User: The target is the flagellar brake protein YcgR from Thauera aminoaromatica: MAELSTPSPASPAPLDGGRGDELEKFTLRGARQILQLLQDLITHRGLITAHTGGGHSFMTAVLKVDEERGRVVLDPSPDPQANRRALAAPRLTCVTQLDGIRIQFPLVGLGEGQDKGRPALFAPLPAEMLRLQRREFYRLQVPLAHELSCLLKAEDLARKPVEVSARVIDIGAGGVAVVVPTGAAEFVIGGTLPACRLALPDGEPIELDLEVRNLNRQTQRNGTEQLRVGLRFAALPRAADTRIQRYIFKTERALNAKARGGL

The starting binder is a nanobody of 124 residues: DVQLVESGGGLVQAGGSLRLSCAASGFTFSSLAMYWGRQAPGKGREWVSGITSVGGSTAYASSVKGRFTISRDNAKNTLYLQMNNLKPEDTALYYCAREFPSFDAYIAEEMQHWGQGTQVTVSS

Predicted structure:
């Protein structure tokens, strides 16, 4: 089924409404712009989250662009089930970040094959790419060494209160993404988690209310699966916002100094 | 074979009530969170409500909070939406789903397993 035969949503709606029209100004449709952006992702070895639908995703990377055949080549998952979901999906929604800018693009018509004798996934070049150069969409990828955590106050399968210490994998102005063990707690999109505690390195944990925005069974590059929970800050005091912004800024500068090495 | 069959819609006057049902088959209903969505004429699909797999937590769109109640009966593989104090703006085709699109910006979701929907029409 071709993308032209179905509605092509620009973005998921918010819980109480949509934001689709405001994204058009960030959309690239020029072939040369798309090729250059894909090459930049290859050069920077950007990790990509490929959403296969049904609350599943897997981590991948663009290995190369085959301009002559008009194809992009992706790294397959070591988990065969993740690859099967990807191949069965009517489209992949790929999400990554480059130089602090969120990049998103659809891939349709995914197939499997070989690249230099190794398994690979192939798709036609995307017809559009979203380059979201706005502060509120930026997400810092939290270094493992920082061991940032968020204590979630949720409920277990017996409907009893449970506290789950979840590792923070990214953080931005509007929220965090965390990973939790499967079955540690029950979540529903749109649900609220009151009085959670976000632990930053520079002081006492921040108490805040969080809203579940997405739930995703994510297959990592090593093939293991985690539940990724996307959480929005429901109400963020100015002092807490300042601490979060300071953490992001300092960490981003430190990471950029290391990664660029005098670029 | 996943199937979701909605029922309970109809024509009702403003201020009235309806109870929607969604019969589920072809998957382990009790292991998944479940959702209601709706689509008004000429508009996109809107998330309405969600409930965890064992019914311990629920969530509602602000436009329906306090008026709508989601529930489930895992022994009967059935999802419900009690709609009270209905308003003309609640007029829509109502769908149940076992997955709902992410609300983080810019993840385009294909609806994988929707029911056919049940029409709710609220006259003024």
């Amino acid at each position: 089924m071709a993308e032209l035969s179905t509605p092509s949503p620009a973005s998921p709606a918010p819980l109480d409404g949509g934001r689709g029209d405001e994204l058009e100004k960030f959309t690239l449709r020029g072939a040369r712009q798309i090729l250059q952006l894909l090459q930049d992702l290859i050069t920077h070895r950007g990790l990509i989250t490929a959403h296969t639908g049904g609350g599943h995703s897997f981590m991948t990377a663009v290995l190369k662009v085959d301009e002559e055949r008009g194809r992009v080549v992706l790294d397959p998952s070591p988990d065969p089930q993740a690859n099967r979901r990807a191949l069965a999906a009517p489209r992949l929604t790929c999400v990554t970040q480059l130089d602090g800018i969120r990049i998103q693009f659809p891939l349709v018509g995914l197939g499997e094959g070989q690249d230099k004798g190794r398994p690979a996934l192939f798709a036609p070049l995307p017809a559009e790419m979203l380059r979201l150069q706005r502060r509120e969409f930026y997400r810092l990828q939290v270094p493992l060494a920082h061991e940032l955590s968020c204590l979630l106050k949720a409920e277990d399968l017996a409907r009893k209160p449970v506290e789950v210490s979840a590792r923070v994998i990214d953080i931005g102005a509007g929220g965090v993404a965390v990973v939790v063990p499967t079955g540690a707690a029950e979540f529903v999109i749109g649900g609220t988690l009151p009085a959670c505690r976000l632990a930053l390195p520079d002081g006492e944990p921040i108490e805040l209310d969080l809203e579940v925005r997405n739930l995703n069974r994510q297959t990592q590059r090593n093939g293991t699966e985690q539940l990724r929970v996307g959480l929005r800050f429901a109400a963020l005091p100015r002092a807490a916002d300042t601490r979060i912004q300071r953490y992001i800024f300092k960490t981003e500068r430190a990471l950029n100094a290391k990664a660029r090495g005098g670029l | 074979d996943v199937q979701l069959v909605e029922s309970g819609g109809g024509l009702v006057q403003a201020g009235g009530s309806l109870r929607l049902s969604c019969a589920a088959s072809g998957f382990t209903f009790s292991s998944l969170a479940m959702y209601w969505g709706r689509q008004a004429p000429g508009k996109g699909r809107e998330w309405v409500s969600g409930i965890t797999s064992v019914g311990g937590s629920t969530a509602y769109a602000s436009s329906v909070k306090g008026r709508f109640t989601i529930s489930r009966d895992n022994a009967k593989n059935t999802l419900y939406l009690q709609m009270n104090n209905l308003k003309p703006e609640d007029t829509a085709l109502y769908y149940c789903a076992r997955e709902f699109p992410s609300f983080d910006a810019y993840i385009a979701e294909e609806m994988q397993h929707w029911g056919q929907g049940t029409q709710v029409t609220v006259s003024s």

Where does it sit?

Reply: All the structures and binding effects here come from computation, not measurement. Numbering runs sequentially along each chain, not by an antibody scheme.

Binder Tyr35 in CDR1, Trp47 in the framework, and Thr52, Ser53 and Ala59 in CDR2 gather around the target loop from Glu186 to Gly190. In CDR3, Phe103 rests on target Leu15, Ile189 and Arg213, while Tyr106 lies against target Leu23, Leu130, Leu132 and Phe137. Each trial makes one swap in the template, the best binder so far.

User: Is the Leu32Phe variant going to bind the target worse?

Reply: Yes, it is predicted to bind far worse. Leu32 in CDR1 has no stable contact with the target, yet with phenylalanine the binder cannot be placed reliably. The contacts don't explain why.

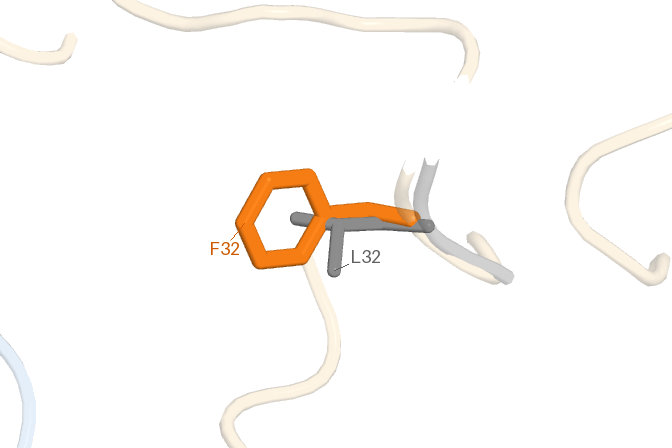
Leu32Phe, with the old side chain gray and the new one orange; target residues, blue in the close-ups, are too distant to appear here. Throughout, dashed lines are the polar contacts of just the one model drawn; some don't hold up in repeat predictions, and the text doesn't count them.

User: How does binding shift, if at all, with Leu32His?

Reply: It probably shifts downward in the prediction, so leucine stays. Neither side chain holds a target contact, but the binder moves and its Phe103 leaves target Leu15, which may contribute.

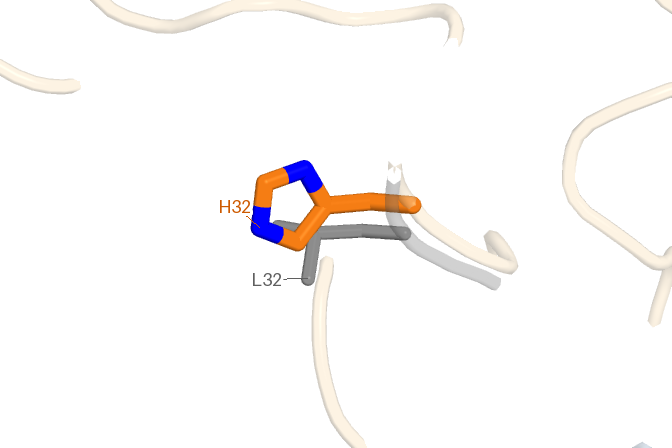
Leu32His, with no target residue near enough to draw.

User: Is Tyr106Ser an upgrade?

Reply: No, more of a predicted sidegrade, and the template stands. Tyrosine covers a hydrophobic patch and makes a backbone hydrogen bond to target Gln104. Serine keeps only Phe137 of that patch, but gains packing and a backbone hydrogen bond with target Arg102. The binder repositions, and new contacts from its Ser31, Arg45 and Glu46 may offset the missing ring.

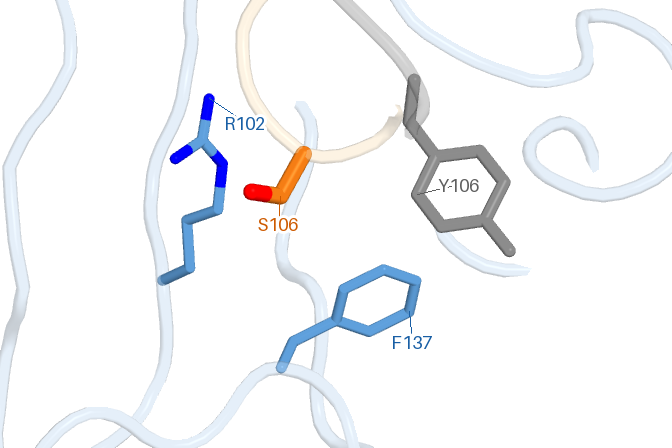
Tyr106Ser beside target Arg102 and Phe137, with the old binder overlaid on the new pose.

User: Does Leu32Tyr bind less or more avidly than the template?

Reply: Slightly more avidly, as modelled, so it becomes the template. Where leucine had no lasting partner, tyrosine grazes target Arg217, while binder Trp47 and Phe103 slip off target Leu15. So faint a contact hardly explains why tyrosine fares better than phenylalanine or histidine.

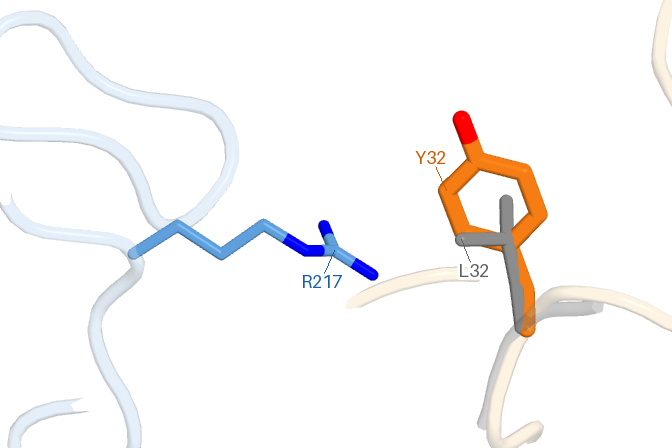
Leu32Tyr near target Arg217.

User: True or false: compared with this template, Ala33Ser changes binding very little.

Reply: False; predicted binding deteriorates sharply, and alanine stays. Ala33 in CDR1 brushes target Phe187 and Val188, whereas the serine variant has no dependable placement. A hydroxyl may be costly to bury beside these nonpolar side chains.

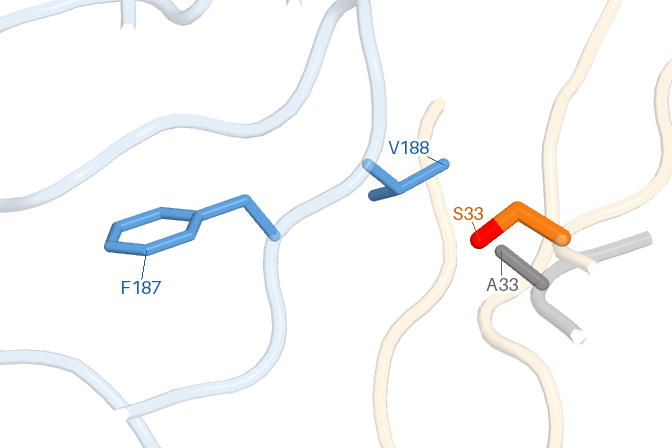
Ala33Ser with target Phe187 and Val188.

User: What is the net effect of Phe103Trp?

Reply: A large net loss in computed binding, so the swap is dropped. Phe103 lies against target Ile189 and Arg213, and its backbone hydrogen-bonds to that of Arg213. Tryptophan leaves the binding position uncertain, perhaps because its larger ring cannot fit while the backbones stay paired.

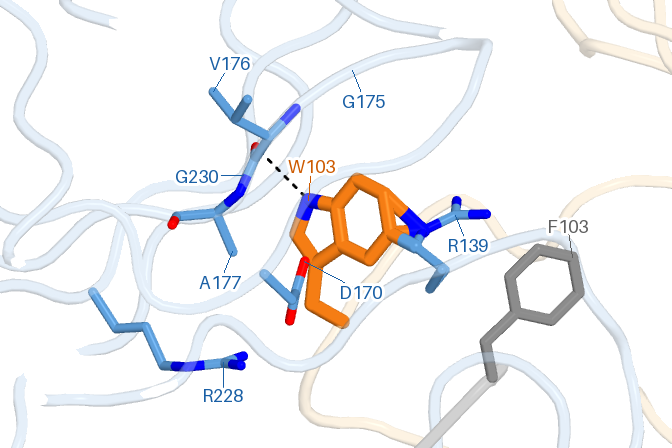
Phe103Trp, with the old binder overlaid on the new pose, among target residues including Arg139, Asp170, Val176 and Arg228.

User: Is Phe100Trp going to bind worse?

Reply: No, it is predicted to bind far better, and it joins Tyr32 in the template. Phe100 in CDR3 only skims target Ile189, while tryptophan settles against target Leu15. As the binder adjusts, its Ser102 gains a hydrogen bond to target Asn214, and its Phe103 and Asp104 meet target Gly190 and Arg213, respectively. Binder Ser53 loses a backbone hydrogen bond to target Glu186. The benefit may come from both the larger ring's reach and the reseated CDR3.

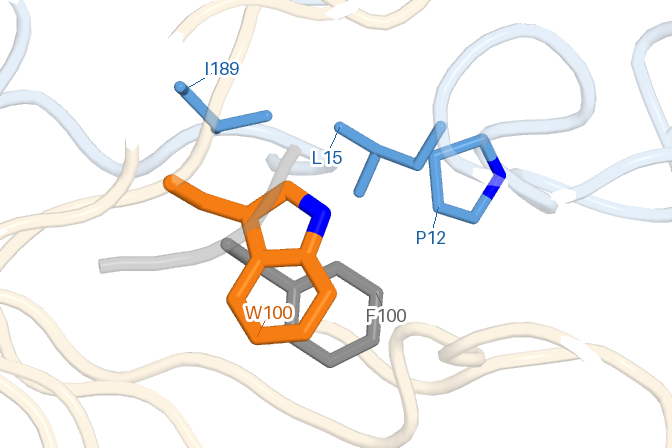
Phe100Trp with target Pro12, Leu15 and Ile189.

User: Which way, if any, does Gly50Val move binding?

Reply: Steeply downward, by prediction, so glycine stays. Gly50 in CDR2 just reaches target Val188, and with valine no convincing complex emerges. There may be no room for a branched side chain.

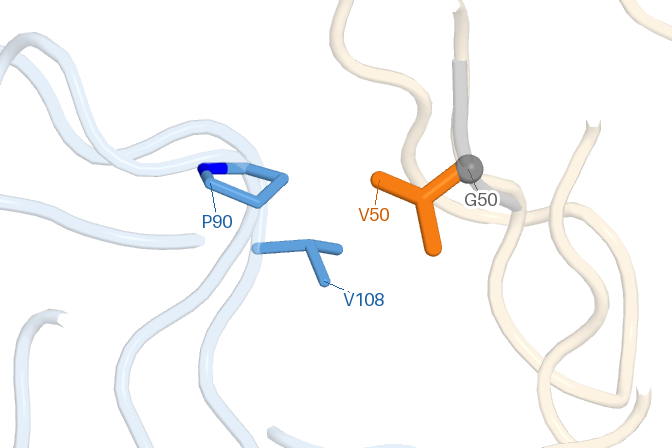
Gly50Val with target Pro90 and Val108, the old binder overlaid on the new pose.

User: Would Glu110His be an upgrade?

Reply: No, it is modelled as a sidegrade and isn't kept. Glu110 in CDR3 leans on target Pro90 and Arg91, forms a salt bridge with that arginine, and pairs backbones with target Gly54. Histidine trades this for packing against target Gly53 and Pro90. Elsewhere, binder Ile107 and Gln112 lose contacts and binder Arg45 gains some, so the changes may cancel.

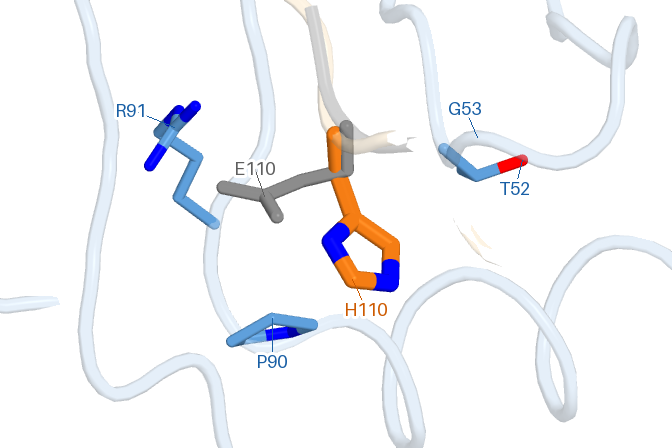
Glu110His with target Thr52, Gly53, Pro90 and Arg91.

User: Does Val54Asp bind less or more avidly?

Reply: Far less avidly, the prediction says, leaving the template unchanged. Val54 in CDR2 nestles against target Leu157 and Arg159; with aspartate the binder finds no reliable position. An acid might seem suited to arginine, but losing nonpolar contact and putting a charge beside leucine plausibly costs more.

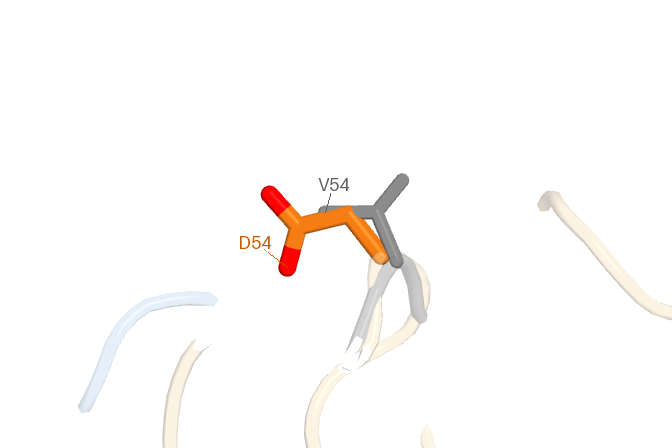
Val54Asp, with the old binder overlaid on the new pose and no target residue within drawing range.

User: True or false: Glu110Tyr changes binding very little.

Reply: False, though narrowly; computed binding improves slightly, and Tyr110 enters the template. Glutamate's salt bridge and backbone bond give way to packing against target Gly53 and Pro90. Binder Glu99 gains a hydrogen bond to the backbone of target Gly54, while binder Gln112 loses contacts nearby. Histidine touches the same two target residues, so tyrosine's edge may reflect its broader ring, though the contacts don't settle it.

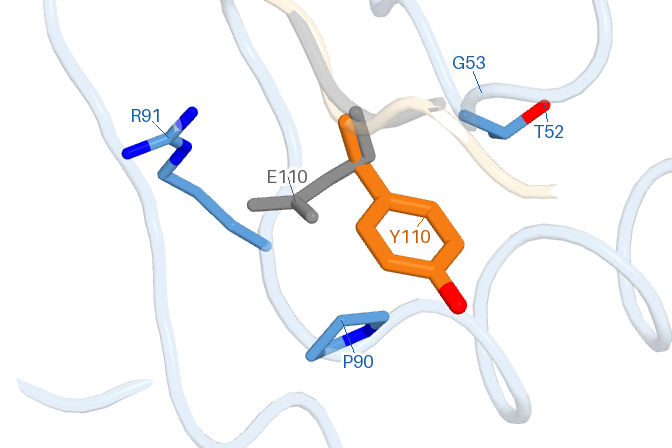
Glu110Tyr with target Thr52, Gly53, Pro90 and Arg91.

User: What is the net effect when the template takes Glu109Thr?

Reply: A large net loss in predicted binding, so glutamate stays. Glu109 in CDR3 hydrogen-bonds to target His51 and lies against both it and target Thr93. Threonine keeps only Thr93, probably being too short to reach the histidine. The binder shifts and picks up hydrogen bonds elsewhere, but its Val54, Ser102 and Tyr106 each give up a contact.

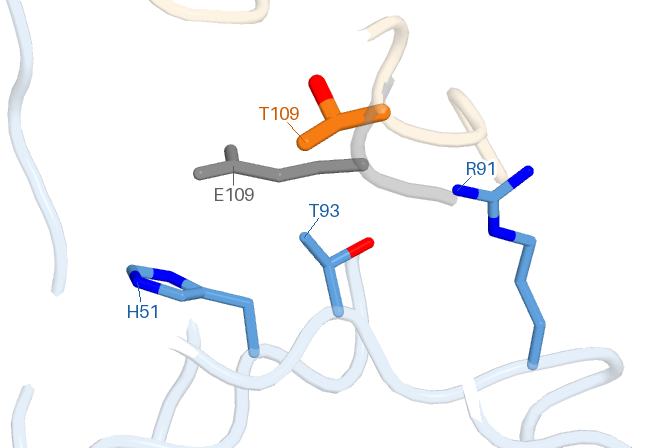
Glu109Thr with target His51, Arg91 and Thr93.

User: Is the Phe103Gln variant going to bind worse?

Reply: Yes, far worse in the model, and it is set aside. Glutamine keeps the contacts with target Ile189 and Arg213, even adding hydrogen bonds to the arginine, but loses target Gly190. Binder Thr52 and Ser53 also lose contacts at target Glu186 and Phe187. Taken with the tryptophan trial, this suggests the spot suits a nonpolar ring of phenylalanine's size.

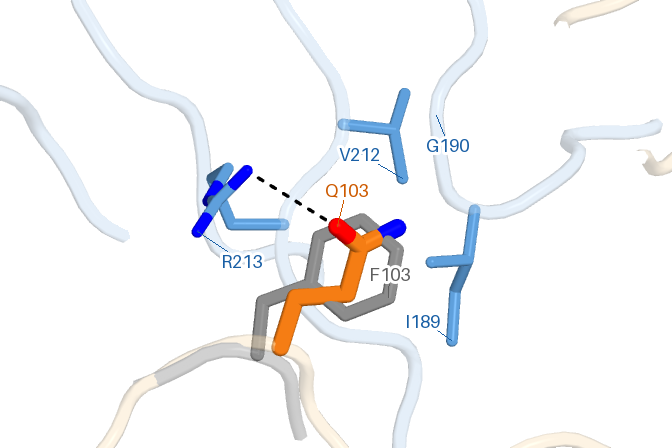
Phe103Gln with target Ile189, Gly190, Val212 and Arg213.

User: How does binding shift, if at all, with Ile107Leu?

Reply: It isn't expected to shift appreciably, so isoleucine stays. At this CDR3 position both isomers touch target Thr93, Gln104, Phe105, Pro106 and Leu130, and leucine adds a backbone hydrogen bond to Gln104. Hydrophobic bulk seems to matter more than where the side chain branches.

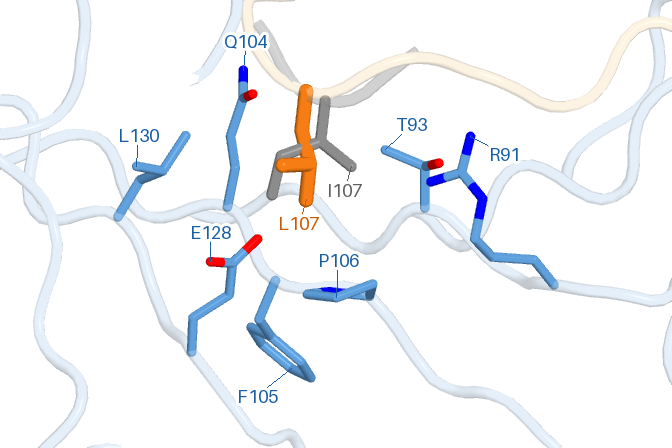
Ile107Leu among target residues including Thr93, Gln104, Phe105, Pro106 and Leu130.

User: Which design ranks best overall?

Reply: The one carrying Leu32Tyr, Phe100Trp and Glu110Tyr, predicted to bind far better than the start: DVQLVESGGGLVQAGGSLRLSCAASGFTFSSYAMYWGRQAPGKGREWVSGITSVGGSTAYASSVKGRFTISRDNAKNTLYLQMNNLKPEDTALYYCAREWPSFDAYIAEYMQHWGQGTQVTVSS

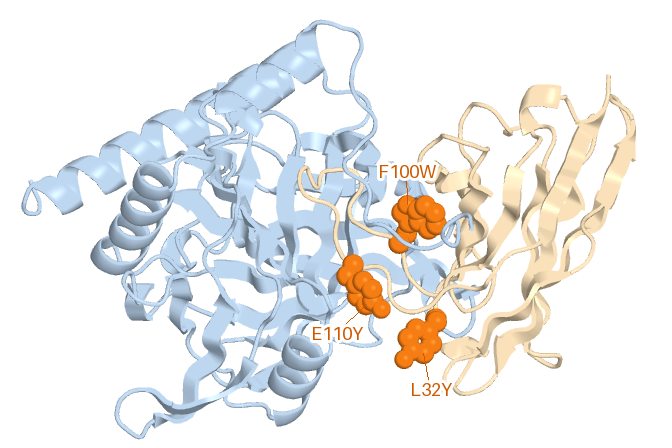
The whole final complex, with the target pale blue, the binder pale orange, and Leu32Tyr, Phe100Trp and Glu110Tyr as orange spheres.

User: What does this target want from a binder?

Reply: The predictions favor a close fit around the target loop from Glu186 to Gly190, supplied by binder Tyr35, Trp47, Thr52 and Ser53, with small residues at binder positions 33 and 50 and nonpolar valine at 54.

In CDR3 they favor Phe103 against target Ile189 and Arg213, Glu109 reaching target His51, and isoleucine or leucine at 107. Binder Ser102 adds a hydrogen bond to target Asn214, and binder Asp104 a salt bridge to target Arg213. Tryptophan at binder position 100 brings the largest gain, possibly by seating its neighbors, since it is not itself among the final design's main contacts. Tyrosines at 32 and 110 help slightly, and 106 tolerates serine.

They disfavor serine at 33, valine at 50, aspartate at 54, tryptophan or glutamine at 103, threonine at 109, and phenylalanine or probably histidine at 32.